# Nanobody design against a cyanovirin-N-like protein

The target is a cyanovirin-N-like protein from Dothideomycetes.

Target sequence: MSFSKSSHTIALSSDSFLSAKCRTCGGEWQDSSVRLNDFLGNEDGAFQLGDRDFSLTAKDAAIEQTEDCCVLKACLRKRDGSWQEASVELDAFISNQDGELCL

Starting nanobody, numbered sequentially rather than by an antibody scheme: QVQLQESGGGLVEAGGSLRLSCLGSGLTSDNYSMGWFRQAPGKEREFVASINMRTGRINYADSVKGRFTISRDNAKNTVYLQMSSLKPEDTAVYYCAGLEDRRGMVWGQGTQVTVSS

Computed backbone of the complex, before any changes:
Amino acid sequence: MSFSKSSHTIALSSDSFLSAKCRTCGGEWQDSSVRLNDFLGNEDGAFQLGDRDFSLTAKDAAIEQTEDCCVLKACLRKRDGSWQEASVELDAFISNQDGELCL
Amino acid sequence: QVQLQESGGGLVEAGGSLRLSCLGSGLTSDNYSMGWFRQAPGKEREFVASINMRTGRINYADSVKGRFTISRDNAKNTVYLQMSSLKPEDTAVYYCAGLEDRRGMVWGQGTQVTVSS
């Protein structure tokens, strides 16, 4: 199950840290965070899955949560110096494993 | 409207090879990536590989490095996943995904890969 359906108080801080209160197997809630810069890069103005350090060339990064998913949005710097709006579904590659967010 | 069509799945013995294809249509961005995710029964979907269709930047999950190769054919808007040294734990539904710079992700219907021992 995607992390956003088993977690609440989902937030983005410090450029690239995703945090949440994640449900454990025992039914408890545990604070957890994951560093998105470890998995997301910026390839010429688009998010690149499996790359790193997107936030170093990003601005206006924010998450948008719906009932179905959690989406990261940001403006990413292109190689020509202009900025491009980009988005990626975080549920596609982040899971909640027994109260811990995992890539 | 964006559509992704996977093909090439099937049954293969352990140690074997299989090649998946994903044909994209309707992608309008000049900067997008395509890639593969997989989902085994009872497990979360996991990333396998991606390639940026404009720049050629490639990424792999650690679990498939050295065994799987992603490649592209921009003229056909197609991406390939060459899978080698297949193991029973590679058994999953493999989904093609597309990620445009502004529109987020789009998913194919999936193709089953089954690796028998």

All structures and outcomes here are computed predictions, and none has been checked by experiment.

## 1. Ser50Val and Arg57Asp

With Ser50Val and Arg57Asp in place, the binder is predicted to fall far short of the parent sequence, here the starting design. No reliable pose emerges. In the parent's CDR2, Ser50 hydrogen-bonds to target Gln48 and the Leu49 backbone, while Arg57 forms a salt bridge with target Asp51. Valine lacks the hydroxyl, and aspartate would face a like charge, so either could be responsible.

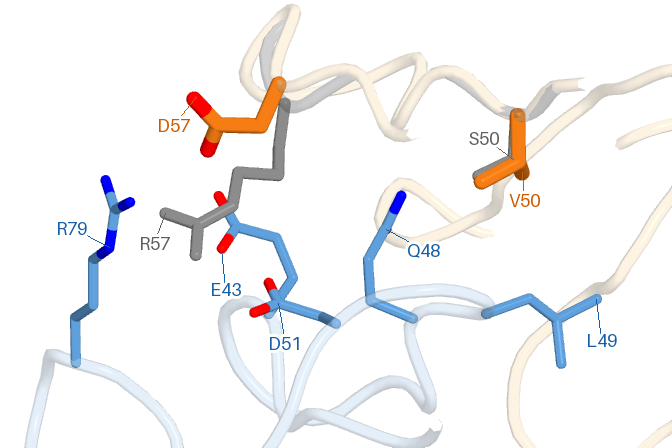
Arg57Asp and Ser50Val laid onto the parent's pose near target Gln48, Leu49 and Asp51, with old side chains gray, new ones orange and target residues blue. The close-ups each come from a single predicted structure, whose polar contacts are dashed; the text counts only contacts that most of the models share.

## 2. Asn31Tyr, Arg57Tyr and Asn59Lys

The modelled interface for Asn31Tyr, Arg57Tyr and Asn59Lys is far worse than the parent's, with no settled binding mode. Asn31 in CDR1 normally hydrogen-bonds to the backbone of target Glu43 and Asp44, and Asn59 in CDR2 to target Gln48 and the Gly50 backbone. Longer side chains may not preserve these bonds, and Tyr57 cannot form a salt bridge.

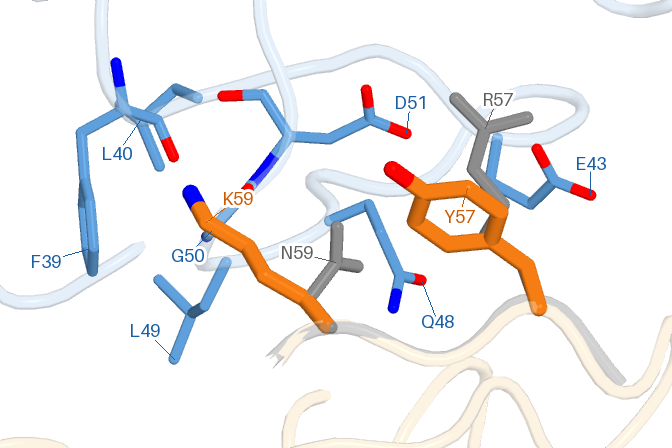
Arg57Tyr and Asn59Lys overlaid on the parent's pose, with target Glu43, Gln48, Gly50 and Asp51.

## 3. Asn52His, Arg57Tyr and Asp101Asn

Once Asn52His, Arg57Tyr and Asp101Asn are made, the binder is expected to grip far more loosely than the parent. Its placement is uncertain. The substitutions put a ring where CDR2's Asn52 bonds to target Gln48, remove Arg57's charge again, and neutralize CDR3's Asp101, which rests against target Ala46 and Gln84. Their effects cannot be separated.

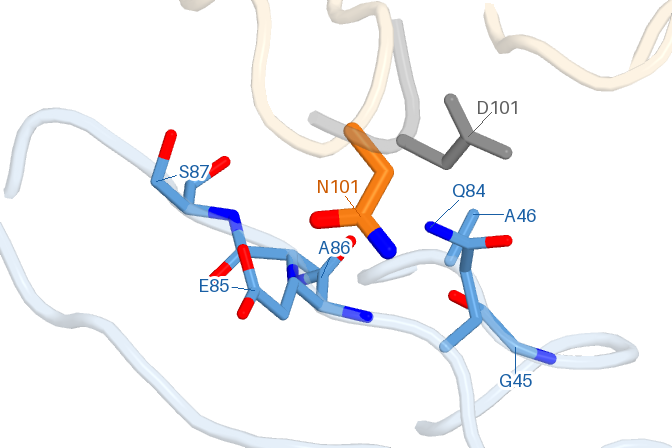
Asp101Asn overlaid on the parent's pose, beside target Ala46 and Gln84.

## 4. Ile51His, Asp101Lys and Arg102Asn

For the Ile51His, Asp101Lys and Arg102Asn variant, we'd expect much weaker binding than the parent's. The model cannot dock it convincingly. Binder Ile51 only grazes target Gln48, but a polar ring here might disturb CDR2 itself. In CDR3, the charge at 101 is reversed, and the arginine that hydrogen-bonds to target Gln84 gives way to a shorter residue.

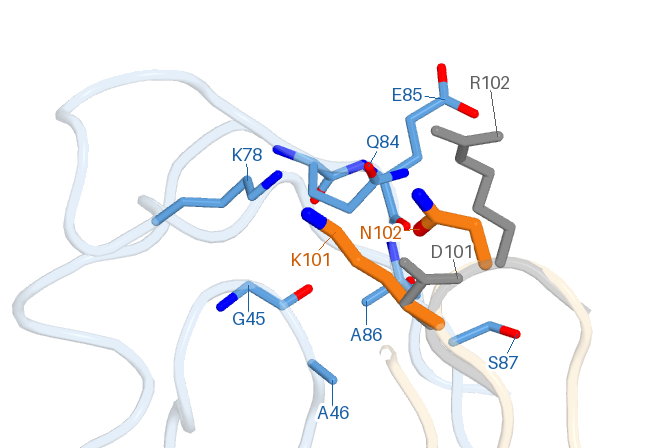
Asp101Lys and Arg102Asn overlaid on the parent's pose, near target Ala46, Gln84 and Glu85.

## 5. Asn31Ile, Asn59Gln and Gly104Ile

Relative to the parent, Asn31Ile, Asn59Gln and Gly104Ile greatly weaken the predicted association. No dependable complex results. Isoleucine cannot make Asn31's side-chain hydrogen bonds, and glutamine's extra carbon may push the amide at 59 out of register with target Gln48 and Gly50. Ile104 also adds bulk to CDR3 near target Ser87.

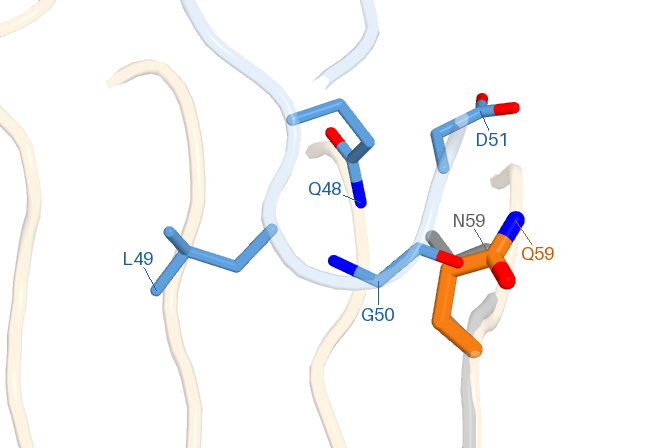
Asn59Gln overlaid on the parent's pose, with target Gln48, Leu49, Gly50 and Asp51.

## 6. Asn52Gly and Thr55Glu

Checked in silico, Asn52Gly with Thr55Glu looks like a major downgrade from the parent. The pose is unresolved. Both original CDR2 residues lie against target Glu43, and Thr55 hydrogen-bonds to it. Glycine removes a supporting side chain, while glutamate brings a negative charge that Glu43 would probably repel.

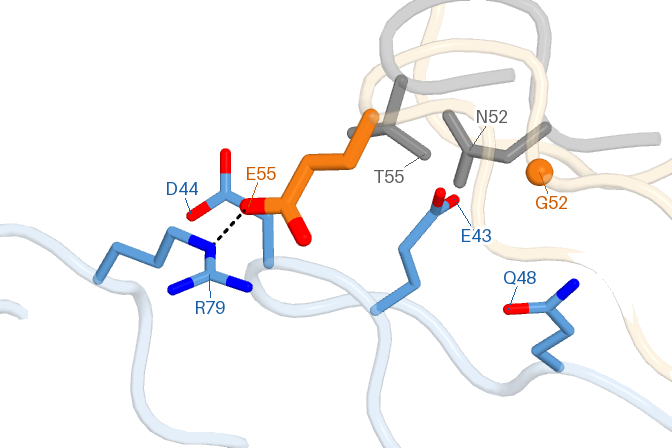
Thr55Glu and Asn52Gly, with target Glu43, Asp44, Gln48 and Arg79.

## 7. Ser50Trp and Thr55Ile

With Ser50Trp and Thr55Ile in place, the binder appears in the model to underperform the parent badly. It finds no trustworthy orientation. Tryptophan is probably too large for the spot where serine meets target Gln48 and Leu49, and isoleucine lacks the hydroxyl that Thr55 offers target Glu43.

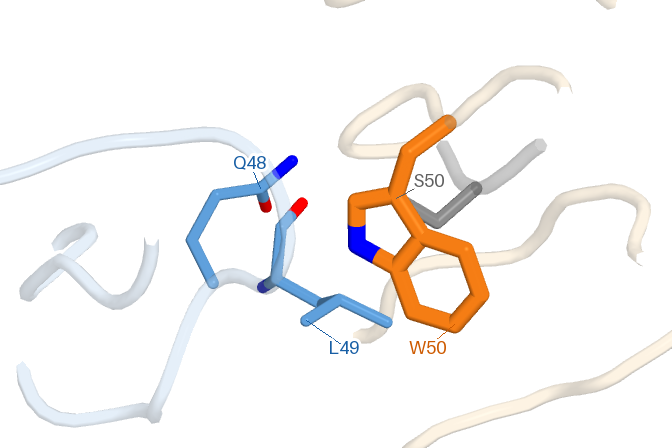
Ser50Trp beside target Gln48 and Leu49.

## 8. Asp101Glu and Arg103Gly

The computed interface for Asp101Glu and Arg103Gly is better than the parent's. Glu101 keeps the packing against target Ala46 and Gln84 and adds a backbone-to-backbone hydrogen bond with target Ser87. Position 103 only brushes Ser87 before and after. Elsewhere, binder Met105 reaches target Leu49, although Asn52 loses its bond to target Gln48.

Glycine's flexibility may help CDR3 settle against the target's strand, but neither substitution is tested alone. This variant becomes the parent sequence.

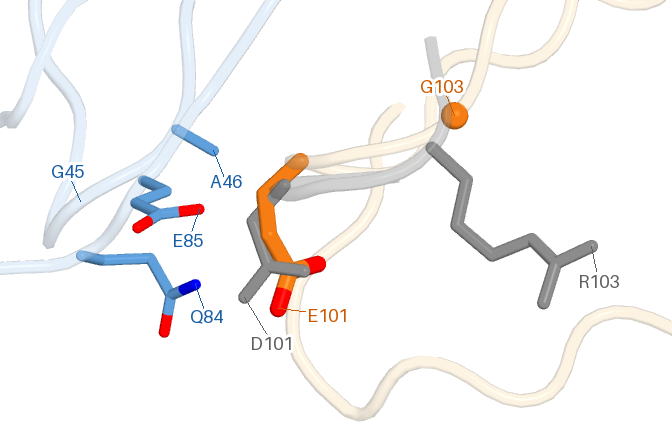
Asp101Glu and Arg103Gly, with target Ala46, Gln84 and Glu85.

## 9. Arg54Asn and Gly103Thr

Once Arg54Asn and Gly103Thr are made, the predicted grip is looser than the new parent's. Arg54 in CDR2 engages target Asp44 through a salt bridge and a hydrogen bond to its backbone. The shorter, neutral asparagine makes no lasting contact, and neither does Thr103. Losing the charge pair is a plausible cause, though threonine may also constrain CDR3.

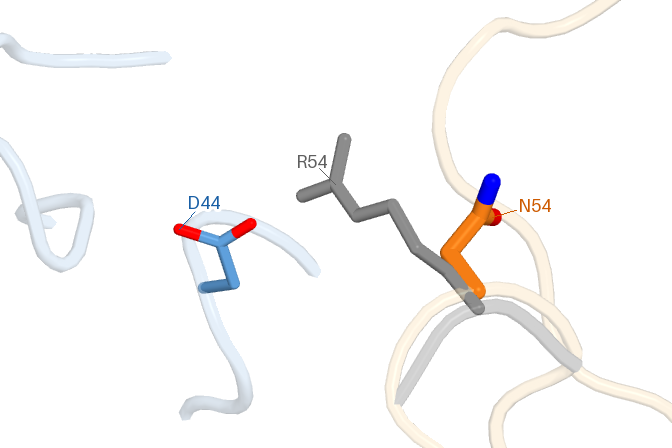
Arg54Asn near target Asp44.

## 10. Arg57Asn and Gly103Asn

For the Arg57Asn and Gly103Asn variant, we'd expect weaker binding than the parent's. Asn57 still lies against target Glu43, but it trades the Asp51 salt bridge for a hydrogen bond and no longer packs against Gln48. Asn103, like glycine, hardly meets the target. A neutral amide seems an incomplete replacement for arginine between two acids, although the change at 103 may contribute.

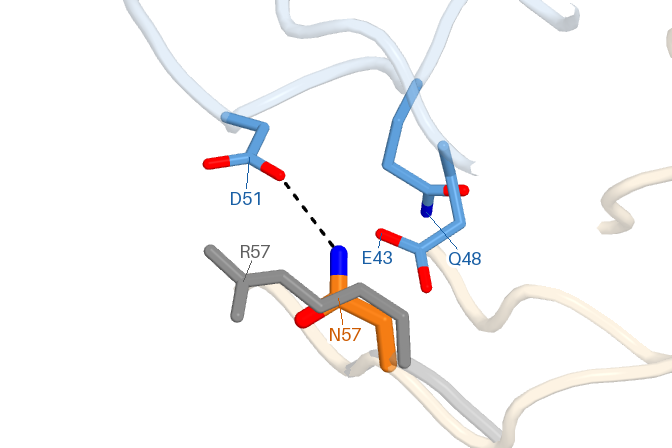
Arg57Asn with target Glu43, Gln48 and Asp51.

## 11. Arg102Thr, Gly104Ala and Met105Phe

Relative to the parent, Arg102Thr, Gly104Ala and Met105Phe strengthen the modelled association. Position 102 gives up the parent's salt bridge with target Glu85, and its backbone now hydrogen-bonds to target Ser87. Ala104 remains peripheral, near target Glu89. Phe105 keeps methionine's contacts with target Leu49 and Ala92 and also reaches Phe93.

An aromatic ring plausibly fills this hydrophobic patch better, but the gain belongs to the three CDR3 substitutions together. All are carried into the parent sequence.

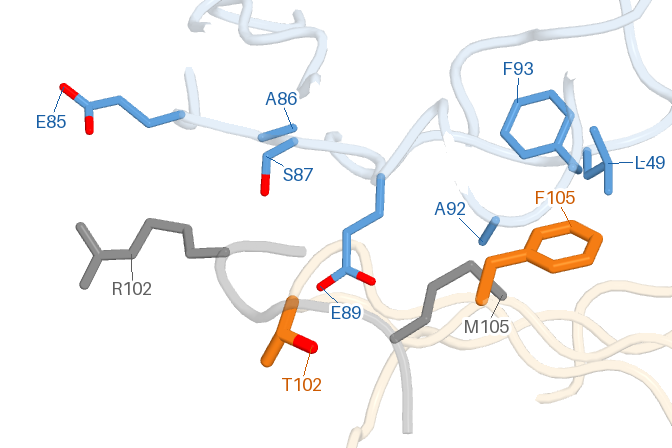
Met105Phe and Arg102Thr, with target Leu49, Glu85, Ser87, Ala92 and Phe93.

## 12. Ser33Gln

Checked in silico, Ser33Gln looks like an upgrade on the parent. Serine at this CDR1 position scarcely reaches the target strand from Phe47 to Leu49. Glutamine hydrogen-bonds to the backbone of both those residues and packs against Gln48 and Leu49, probably because it is longer and its amide can both donate and accept.

Binder Asn31 loses its bonds to target Glu43 and Asp44, so those appear dispensable here. As the only change, Gln33 earns the credit and joins the parent sequence.

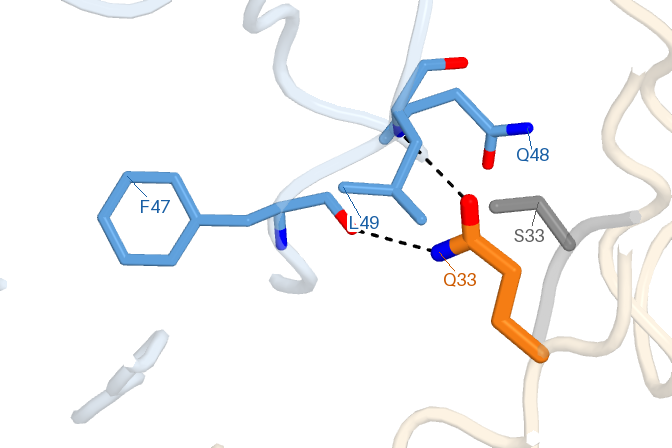
Ser33Gln against target Phe47, Gln48 and Leu49.

## 13. Gln33Ser, Asn52His and Phe105Met

With Gln33Ser, Asn52His and Phe105Met in place, the binder is predicted to do far worse than the parent. Ser33 gives up the backbone bonds to the target strand, and His52 packs against target Gln48 without asparagine's hydrogen bond. Met105 retains target Leu49 and Ala92 but loses Val88 and Glu89, which Phe105 covers in the current parent. Undoing Ser33Gln probably accounts for part of the drop.

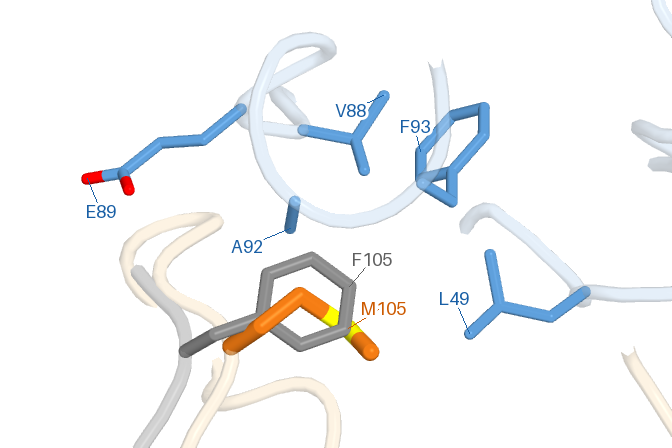
Phe105Met with target Leu49, Val88, Glu89, Ala92 and Phe93.

## 14. Ser50Tyr, Arg57Tyr and Thr102Ile

The predicted interface for Ser50Tyr, Arg57Tyr and Thr102Ile is far worse than the parent's. No credible pose is found. Tyr50 may crowd the target Leu49 backbone, and Tyr57 forfeits salt bridges that now involve both target Glu43 and Asp51. Thr102 makes only glancing contact with target Ser87, so the CDR2 changes are the likelier causes.

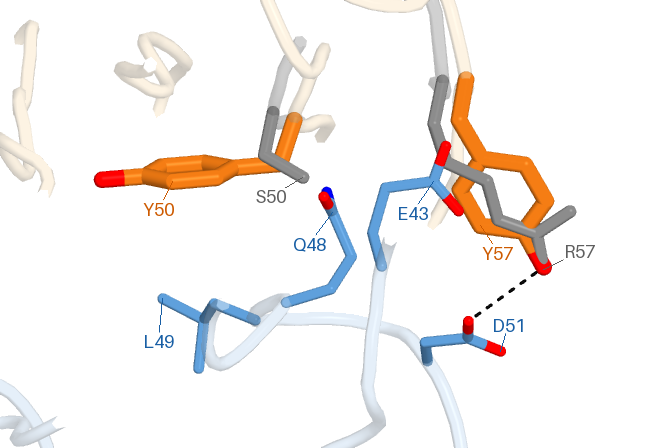
Arg57Tyr and Ser50Tyr, with target Glu43, Gln48, Leu49 and Asp51.

## 15. Thr55Ser and Arg57Asn

Once Thr55Ser and Arg57Asn are made, the binder is expected to hold the target less tightly than the parent does. Ser55 preserves threonine's hydrogen bond and packing with target Glu43. Asn57 also bonds to Glu43, but it loses both salt bridges and the contacts with target Gln48. As in variant 10, this points toward a need for arginine's charge and reach.

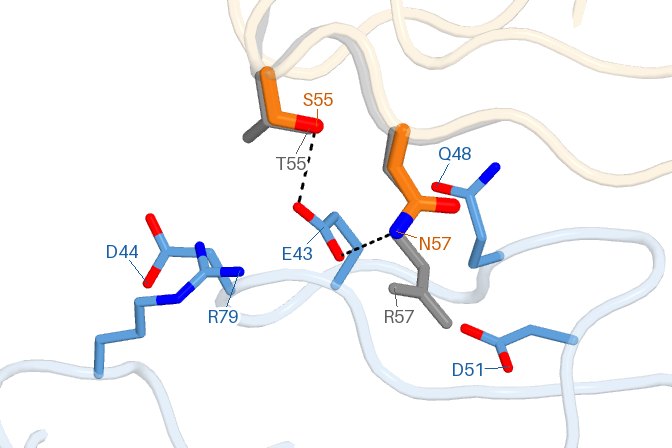
Arg57Asn and Thr55Ser, with target Glu43, Gln48 and Asp51.

## 16. Arg54His and Asn59Tyr

For the Arg54His and Asn59Tyr variant, we'd expect binding to be weaker than the parent's. His54, shorter and mostly uncharged, lets go of target Asp44. Tyr59 stays against target Gly50 and Asp51 but shifts its hydrogen bond from Gln48 to Asp51. Binder Asn52 and Thr55 also lose contacts with target Glu43, suggesting that CDR2 sits less snugly.

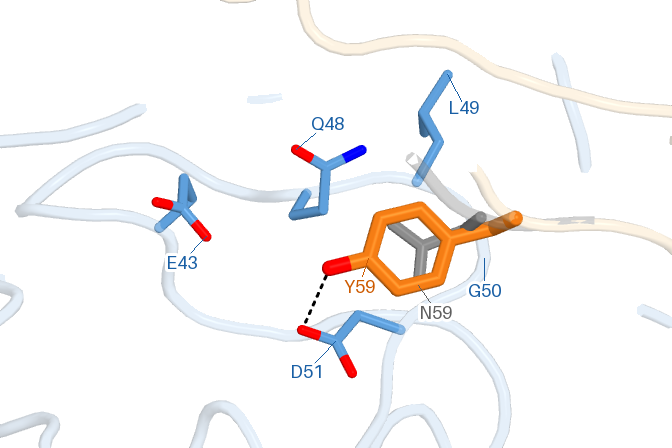
Asn59Tyr with target Gln48, Gly50 and Asp51.

## 17. Gln33Asp

Relative to the parent, Gln33Asp sharply weakens the predicted association. Asp33 still bonds to the target Leu49 backbone and gains a bond to Gln48, but it loses the Phe47 backbone bond and the packing against Gln48. Aspartate is shorter and cannot donate a hydrogen bond to a backbone carbonyl. Its charge may also be costly to bury on this acidic face.

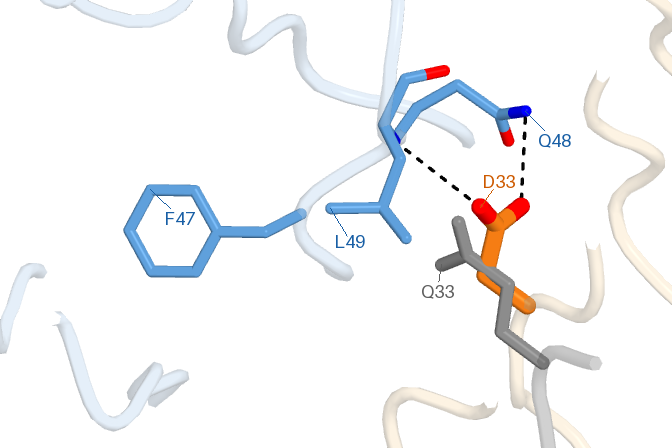
Gln33Asp against target Phe47, Gln48 and Leu49.

## 18. Arg54Tyr and Gly103Trp

Checked in silico, Arg54Tyr with Gly103Trp looks like a step down from the parent. Tyr54 only skims target Asp44, leaving neither the salt bridge nor the hydrogen bond. Trp103 loses the backbone-to-backbone bond that glycine now makes with target Glu89, perhaps because a bulky residue reshapes the loop. Binder Asn31 regains its bonds to target Glu43 and Asp44, but these evidently do not compensate.

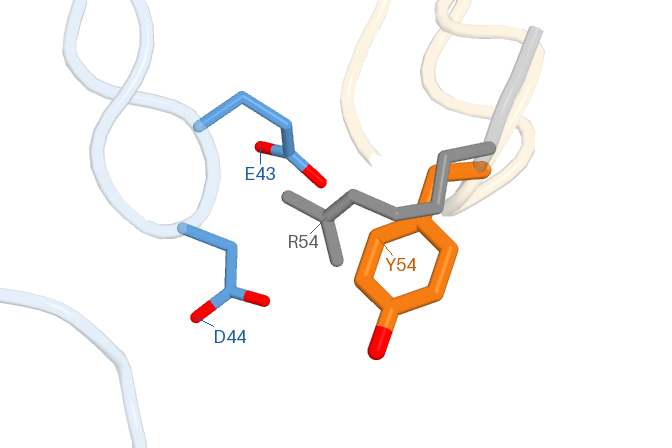
Arg54Tyr near target Glu43 and Asp44.

## Final design

The best design is variant 12, which carries Ser33Gln, Asp101Glu, Arg102Thr, Arg103Gly, Gly104Ala and Met105Phe. It is predicted to bind far better than the starting nanobody, and its interface is modelled with confidence.

Final sequence: QVQLQESGGGLVEAGGSLRLSCLGSGLTSDNYQMGWFRQAPGKEREFVASINMRTGRINYADSVKGRFTISRDNAKNTVYLQMSSLKPEDTAVYYCAGLEETGAFVWGQGTQVTVSS

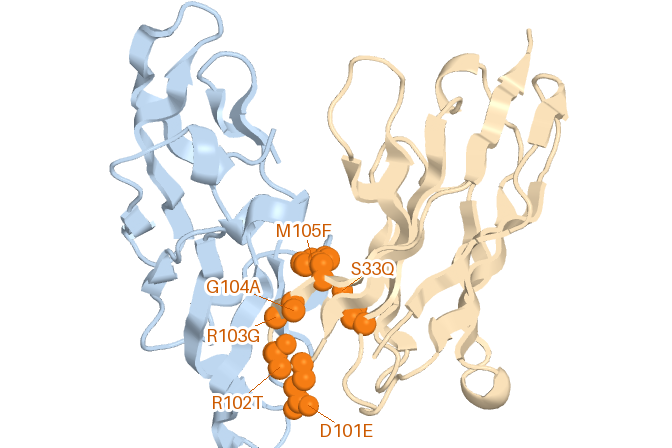
The whole final complex, with the target pale blue, the binder pale orange and side chains that differ from the start as orange spheres.

## What this target wants from a binder

Along the target's Phe47 to Leu49 strand and the following loop, the predictions favor neutral hydrogen-bonding side chains of the right length: binder Gln33, Ser50, Asn52 and Asn59. Position 33 has the clearest evidence, since single substitutions place glutamine above both serine and aspartate.

For target Glu43, Asp44 and Asp51, they favor arginines at binder positions 54 and 57 and a small hydroxyl-bearing residue at 55. Every variant replacing either arginine fares worse, although each also carries another substitution.

Against the largely hydrophobic patch of target Leu49, Val88, Ala92 and Phe93, they favor Phe105, alongside binder Leu99 and framework residues Phe37, Phe47 and Trp107, which are never varied. Glycine is preferred at 103, where the backbone bonds to target Glu89.

On the same predictions, avoid aspartate at 33, acids at 55 or 57, and larger side chains at 50 or 103. Only the first of these is tested on its own.